Engineer: The target is a NIPSNAP family protein from Maridesulfovibrio sp., with this sequence: MVTCYLVYTIDPYKVEEFENYGKMWIPLVNKFGGTHHGYFLPHEGANNKGVALFSFPSLADYEEYREKIKTDPECQKAFEYAEKTRCILSFERSFMKPVLS

The starting design is a 79-residue minibinder: NSPSLAASRLPKSEREAMVRIMVRLYREHLARGGSLEEALEVLREAARRFARRRGLSEEDAEALVSYALFSIFEERYGR

Predicted starting complex, target first:
Amino acid sequence: MVTCYLVYTIDPYKVEEFENYGKMWIPLVNKFGGTHHGYFLPHEGANNKGVALFSFPSLADYEEYREKIKTDPECQKAFEYAEKTRCILSFERSFMKPVLS
Amino acid sequence: NSPSLAASRLPKSEREAMVRIMVRLYREHLARGGSLEEALEVLREAARRFARRRGLSEEDAEALVSYALFSIFEERYGR
Repeated sequence: MVTCYLVYTIDPYKVEEFENYGKMWIPLVNKFGGTHHGYFLPHEGANNKGVALFSFPSLADYEEYREKIKTDPECQKAFEYAEKTRCILSFERSFMKPVLS
Repeated sequence: NSPSLAASRLPKSEREAMVRIMVRLYREHLARGGSLEEALEVLREAARRFARRRGLSEEDAEALVSYALFSIFEERYGR
């Protein structure tokens, strides 16, 4: 089991657009064999950071997901939405070992 | 659900080269002061031209557009 930890730097004037972007991805990750743990928006503290967490059985399964999303029409809509809104300024990925009950 | 570029029998390296050209055309249009909507149409037209030249289906042309948008996202925002 591997967890992808995404930290986004977002436009603080476009938190609603970022929320909409995250709502697209939750079912898309699940569609390709992942388990999405949710998107997390600014609340208290920094006003320009968002977090997403999702898991795959292995890094190999994650890499297969990465290949599939390149040509998926629903994922295309999510990429186009991010491009049109510019709600995301940058992001970083880390792959972590989860401890879950 | 097999509208993948692999199903079109187009070699992976050729798909990637086409996508690189499409992304370059997209970026050049924006750099010349074109609108985002115009640049997206440049991307789609380039995909249609590649598909016509190679005898690819409309589904394969859309997959090229999808791949280009993925690449734009990763290159613009990723670290």

How does it sit?

Analyst: All structures and outcomes here are computed predictions, with no experimental check. The binder's fourth helix does most of the work. Its Phe73 nestles among target Tyr21, Phe79, Ala82, Ile88 and Phe91, while its Phe70 rests against target Arg66, Ile69, Lys70 and Phe79. Binder Glu74 forms salt bridges with target Arg66 and Arg93, and the binder's tail meets the target strand around Phe91. From helices two and three, binder Tyr26 and Leu36 reach target Glu83.

Engineer: What does L69H, in helix four, do?

Analyst: It gives a predicted loss. The leucine lies against target Gln76, whereas histidine meets target Phe79 and Glu80 and hydrogen-bonds to Glu83. The binder shifts, and its Arg44 loses a salt bridge to target Glu80, so the new contacts may not repay the disturbance.

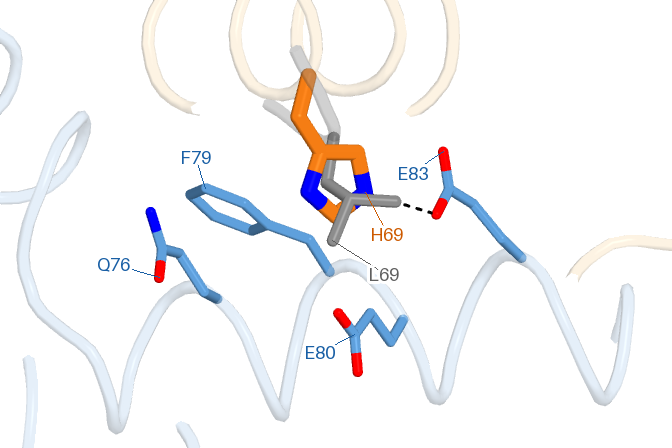
L69H beside target Gln76, Phe79, Glu80 and Glu83, with the old side chain gray, the new one orange and target residues blue. Here and below, any dashes link polar atoms that lie close in one sampled model; the text goes by what most predictions agree on, which may be fewer bonds.

Engineer: And F73R, in the same helix?

Analyst: That is predicted to impair binding. Arginine abandons the hydrophobic pocket for target Gln76 and Glu83, and the pose moves. A charged group is probably a poor match for the site the ring fills.

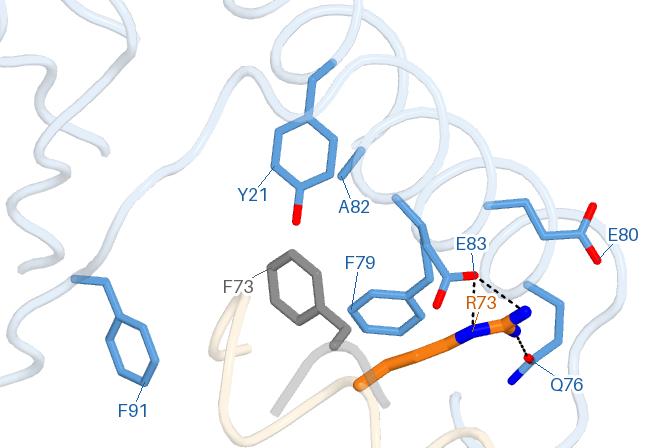
F73R with target Tyr21, Gln76, Phe79, Glu83 and Phe91.

Engineer: What about Y77L, at the end of that helix?

Analyst: A predicted gain, making this variant the current lead. Tyrosine contacts target Ile88, Leu89 and Phe91 and bonds to the backbone of Ala82. Leucine sits against target Phe91 and Glu92, and the backbone hydrogen bond to Phe91 passes from binder position 77 to Gly78. Binder Glu62 also gains a bond to target Gln76. The smaller side chain may let the tail settle better along the strand.

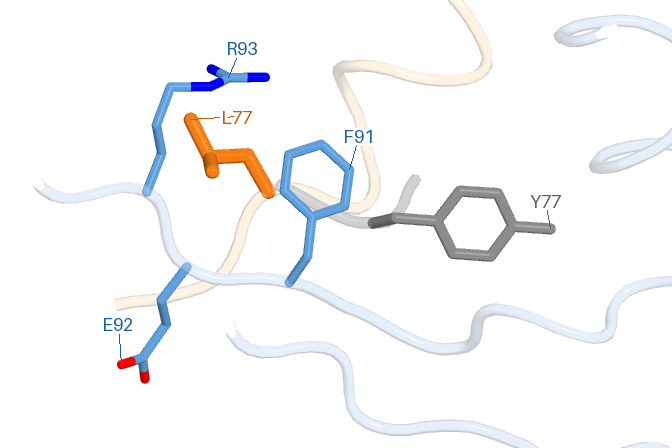
Y77L near target Phe91, Glu92 and Arg93, with the old binder laid onto the new pose.

Engineer: Suppose we add L36F in helix three together with L69M.

Analyst: The pair is predicted to be damaging. Phe36 extends from target Lys84 to Glu80 and Glu83, and Met69 adds target Phe79 and Glu83. However, binder Ser66 loses its hydrogen bond to the backbone of target Lys70. Broader contact does not help here, and neither substitution can be blamed alone.

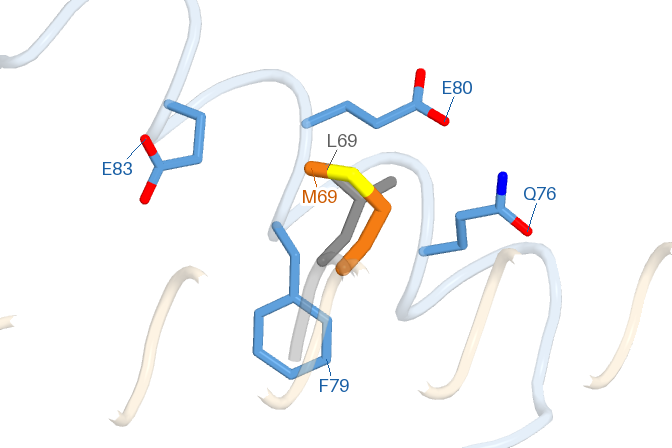
L69M with target Gln76, Phe79, Glu80 and Glu83.

Engineer: How does F73V fare?

Analyst: It brings a large predicted loss. Of the pocket residues that phenylalanine touches, valine reaches only target Phe79. Being hydrophobic is apparently insufficient without the size to fill the space.

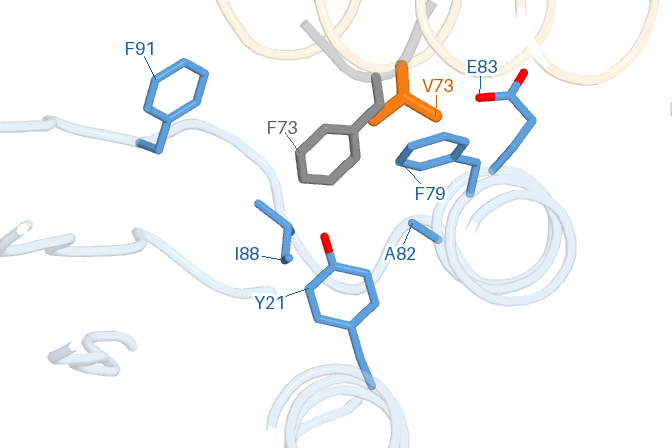
F73V among target Tyr21, Phe79, Ala82, Ile88 and Phe91.

Engineer: And F73R again, now with Leu77 present?

Analyst: It is predicted to impair binding severely. Where phenylalanine occupies the pocket in the current lead, this variant cannot be placed reliably on the target at all. That fits a need for a large nonpolar group here.

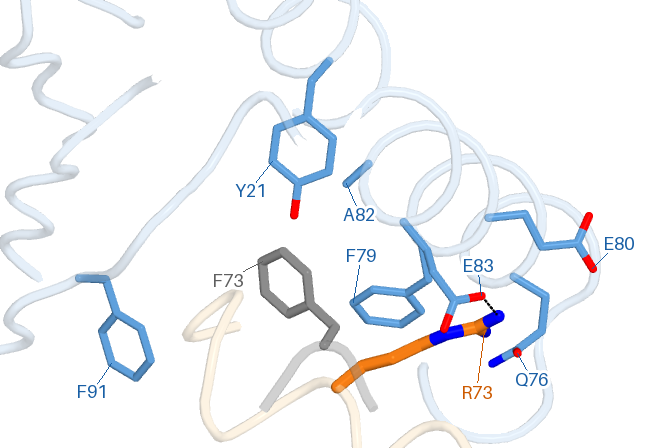
F73R near target Tyr21, Phe79, Ala82 and Phe91.

Engineer: What happens with E37V, in helix three?

Analyst: There is a predicted loss. Neither side chain makes lasting contact with the target. Binder Ser66 and Gly78 lose their bonds to the target backbone, but the contacts do not explain how position 37 would cause that.

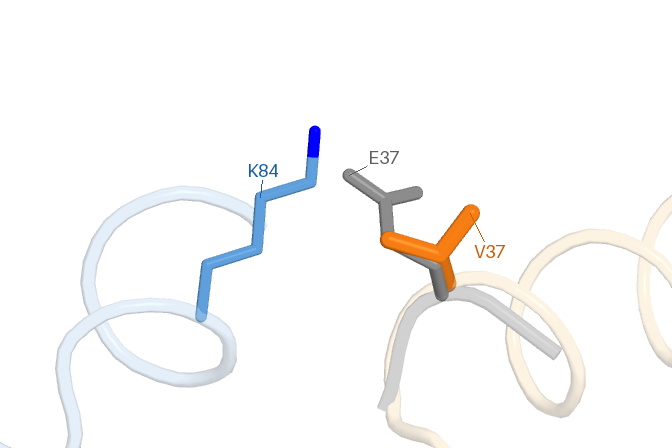
E37V with target Lys84.

Engineer: What about F70Y, back in helix four?

Analyst: That is predicted to be highly damaging. The ring keeps target Ile69, Lys70 and Phe79, but its packing against Arg66 becomes a hydrogen bond. The same two bonds from binder Ser66 and Gly78 disappear. The added hydroxyl may be awkward to accommodate, though these modest changes hardly explain the size of the effect.

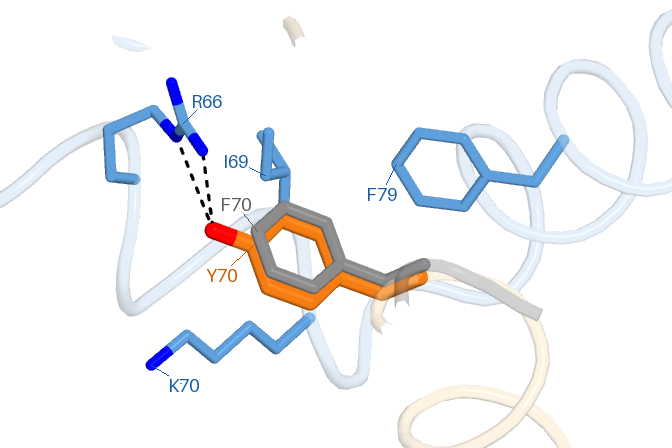
F70Y against target Arg66, Ile69, Lys70 and Phe79.

Engineer: And Y26K in helix two, combined with L36F?

Analyst: The predicted loss is large. In the current lead, Tyr26 touches and hydrogen-bonds to target Glu83, and Leu36 touches target Lys84. The variant has no dependable bound arrangement. Lysine could in principle pair with the glutamate, but that seems insufficient in this combination, whose two effects cannot be separated.

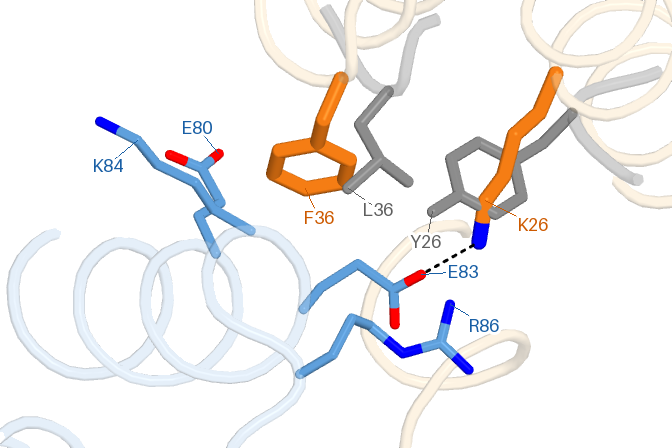
L36F and Y26K with target Glu80, Glu83, Lys84 and Arg86.

Engineer: How about S66L with E74L, both in helix four?

Analyst: Together they are predicted to impair binding greatly, and the binder's placement becomes uncertain. Leucine side chains can supply neither Ser66's hydrogen bond to the backbone of target Lys70 nor Glu74's salt bridges to target Arg66 and Arg93. Either loss, or both, could be responsible.

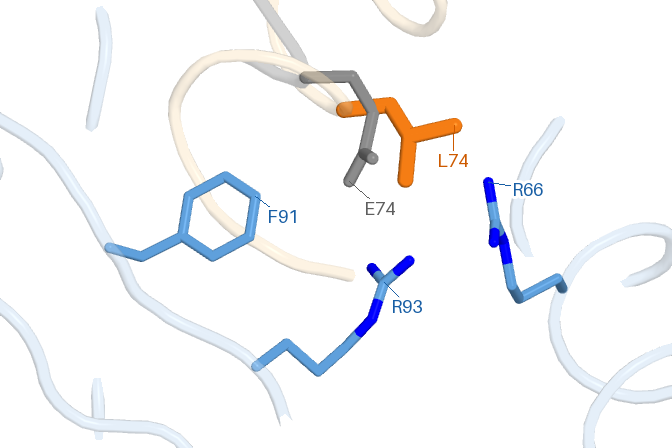
E74L beside target Arg66, Phe91 and Arg93.

Engineer: What does R76Y do, near the end of that helix?

Analyst: It causes a large predicted loss. In the current lead, Arg76 pairs with target Glu83 and lies along target Ile88, Leu89 and Phe91. With tyrosine, no trustworthy pose emerges. A rigid ring may not fit where a flexible chain does.

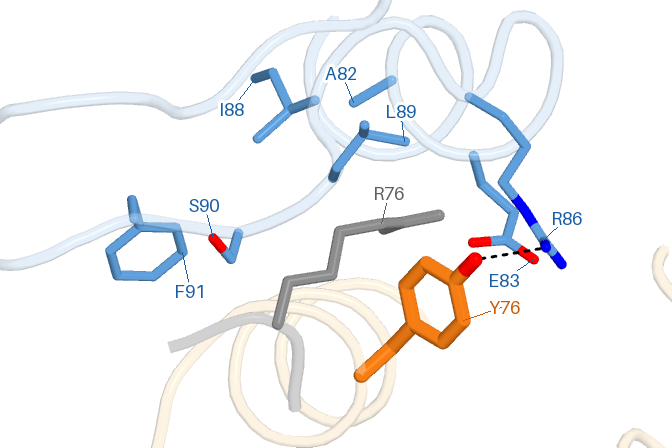
R76Y with target Glu83, Arg86, Ile88, Leu89 and Phe91.

Engineer: And G78E, in the tail loop?

Analyst: It is predicted to be advantageous, and joins Y77L in the current lead. Glycine offers only a backbone bond to target Phe91. Glutamate keeps that, hydrogen-bonds to target Ser90, and rests against both Ser90 and Glu92. The added hold on the strand seems to outweigh the nearby negative charge of Glu92.

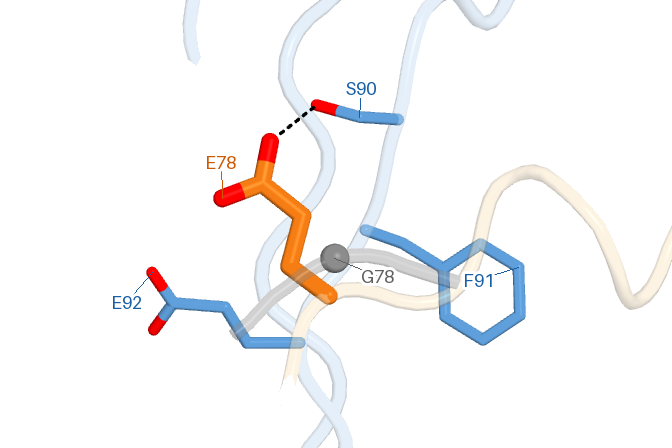
G78E alongside target Ser90, Phe91 and Glu92.

Engineer: What follows from E74Q?

Analyst: A large predicted loss, with no reliable docking. Glutamine is close to glutamate in size but neutral, so it cannot form the salt bridges to target Arg66 and Arg93. That points to charge as the important property.

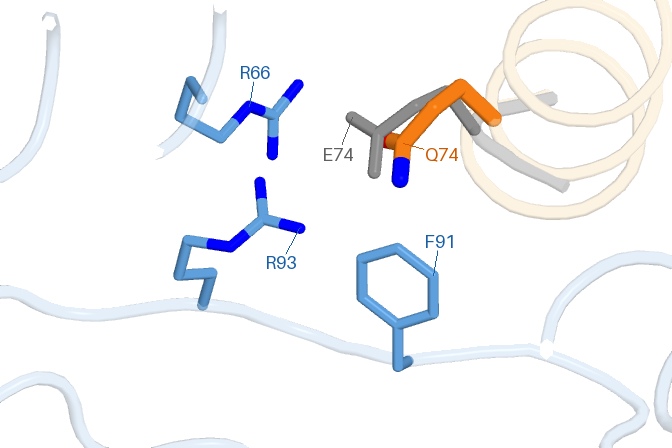
E74Q with target Arg66, Phe91 and Arg93.

Engineer: How does R76M compare with the current lead?

Analyst: It is predicted to be tolerated, with essentially no change, so Arg76 stays. Methionine keeps contact with target Ile88, Leu89 and Phe91, including the backbone bond to Phe91. It gives up the salt bridge to target Glu83 but also removes a positive charge near target Arg86, and those effects may cancel.

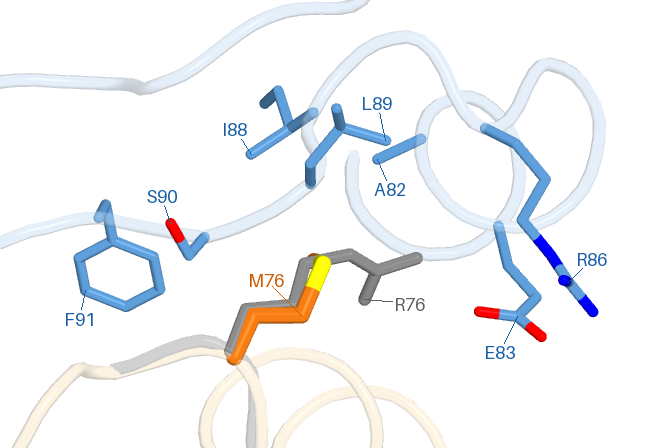
R76M near target Glu83, Arg86, Ile88, Leu89 and Phe91.

Engineer: And E74A?

Analyst: Alanine is predicted to be severely damaging. It offers no partner for target Arg66 and Arg93, and the binder has no convincing placement. Like glutamine, it suggests this position needs its carboxylate.

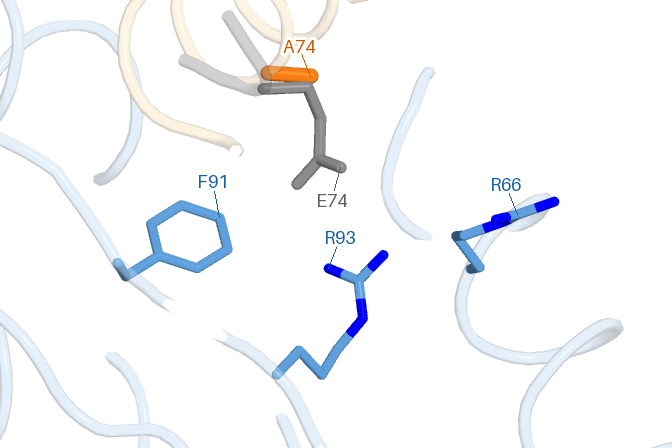
E74A near target Arg66, Phe91 and Arg93.

Engineer: What about L36F together with I72N in helix four?

Analyst: The pair is predicted to improve binding, and both enter the current lead. Phe36 adds target Glu80 to leucine's contacts with Glu83 and Lys84. Ile72 only grazes target Glu83, whereas Asn72 hydrogen-bonds to it, plausibly a better match for a carboxylate. The gain comes although binder Arg44 loses its salt bridge to target Glu80. Neither substitution appears alone, so the credit belongs to the pair.

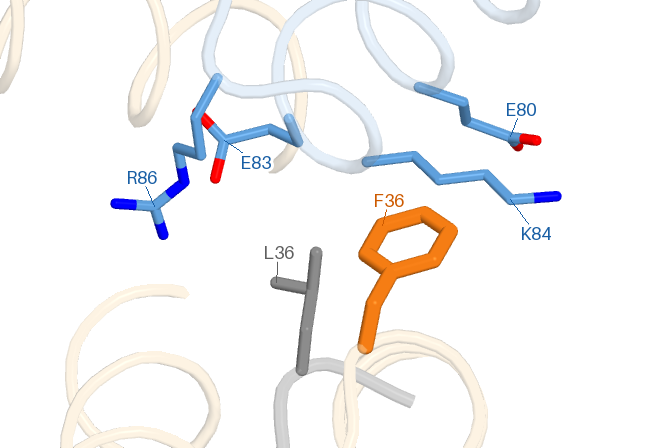
L36F with target Glu80, Glu83, Lys84 and Arg86.

Engineer: What does F70Q do?

Analyst: Binding is predicted to suffer greatly, and the pose is no longer well defined. A polar amide probably cannot replace the ring's broad contact with target Ile69, Phe79 and the long side chains of Arg66 and Lys70.

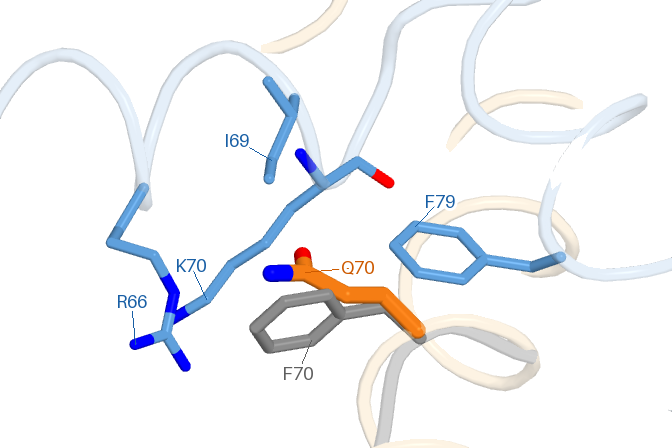
F70Q among target Arg66, Ile69, Lys70 and Phe79.

Engineer: And L30W in helix two, with R76H?

Analyst: That variant shows a large predicted loss. Leu30 only brushes target Arg86, and tryptophan merely adds a glancing contact with Glu83. His76 hydrogen-bonds to target Arg86 but lacks arginine's salt bridge to Glu83. Binder Leu77 and Arg79 both lose backbone bonds to target Phe91, which may be the main cost, though it cannot be assigned to either substitution.

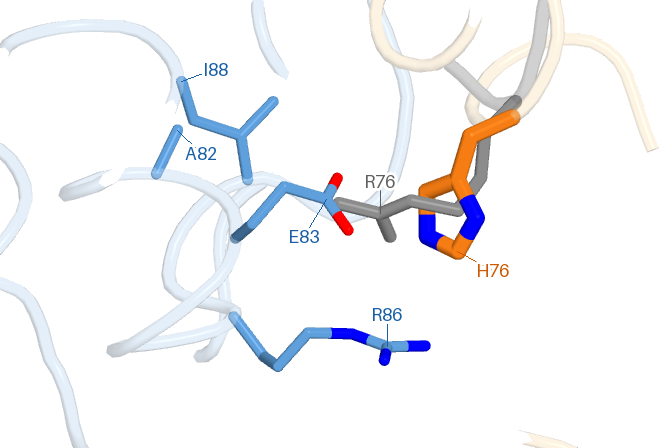
R76H beside target Ala82, Glu83, Arg86 and Ile88.

Engineer: Which design comes out best overall?

Analyst: The one carrying L36F, I72N, Y77L and G78E, a large predicted gain over the start with a confidently modelled interface. Its sequence is: NSPSLAASRLPKSEREAMVRIMVRLYREHLARGGSFEEALEVLREAARRFARRRGLSEEDAEALVSYALFSNFEERLER

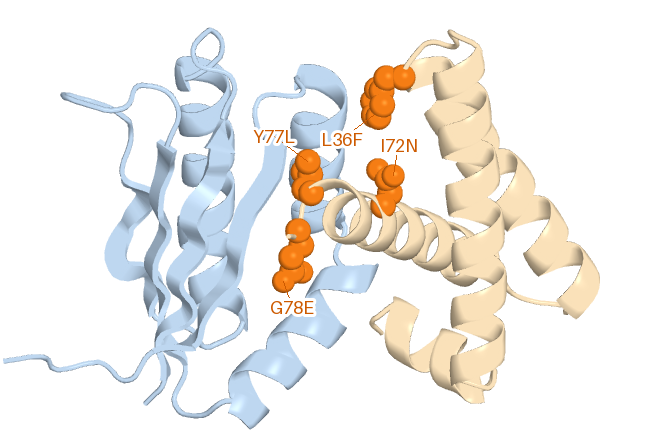
The whole final complex, with the target pale blue, the binder pale orange and side chains that differ from the start as orange spheres.

Engineer: So what does this target want from a binder?

Analyst: The predictions favor a helix presenting two phenylalanines and an acid. Binder Phe73 fills the pocket lined by target Tyr21, Phe79, Ala82, Ile88 and Phe91, binder Phe70 covers the patch around target Ile69, and binder Glu74 pairs with target Arg66 and Arg93.

Around that core, they favor a tail that keeps backbone hydrogen bonds to target Phe91. In the final design, binder Leu77 lies along that strand, and binder Glu78 now touches target Phe91 and pairs with Arg93. Target Glu83 takes hydrogen bonds from binder Tyr26 and Asn72, with binder Phe36 alongside, although the evidence for those three comes only from paired substitutions. Binder position 76 accepts a long, flexible side chain, either arginine or methionine.

The predictions argue against a small or charged residue at binder position 73, added polarity at 70, a neutral residue at 74 and tyrosine at 76. They also tend to disfavor extra side-chain contacts that come at the expense of hydrogen bonds to the target backbone at Lys70 and Phe91.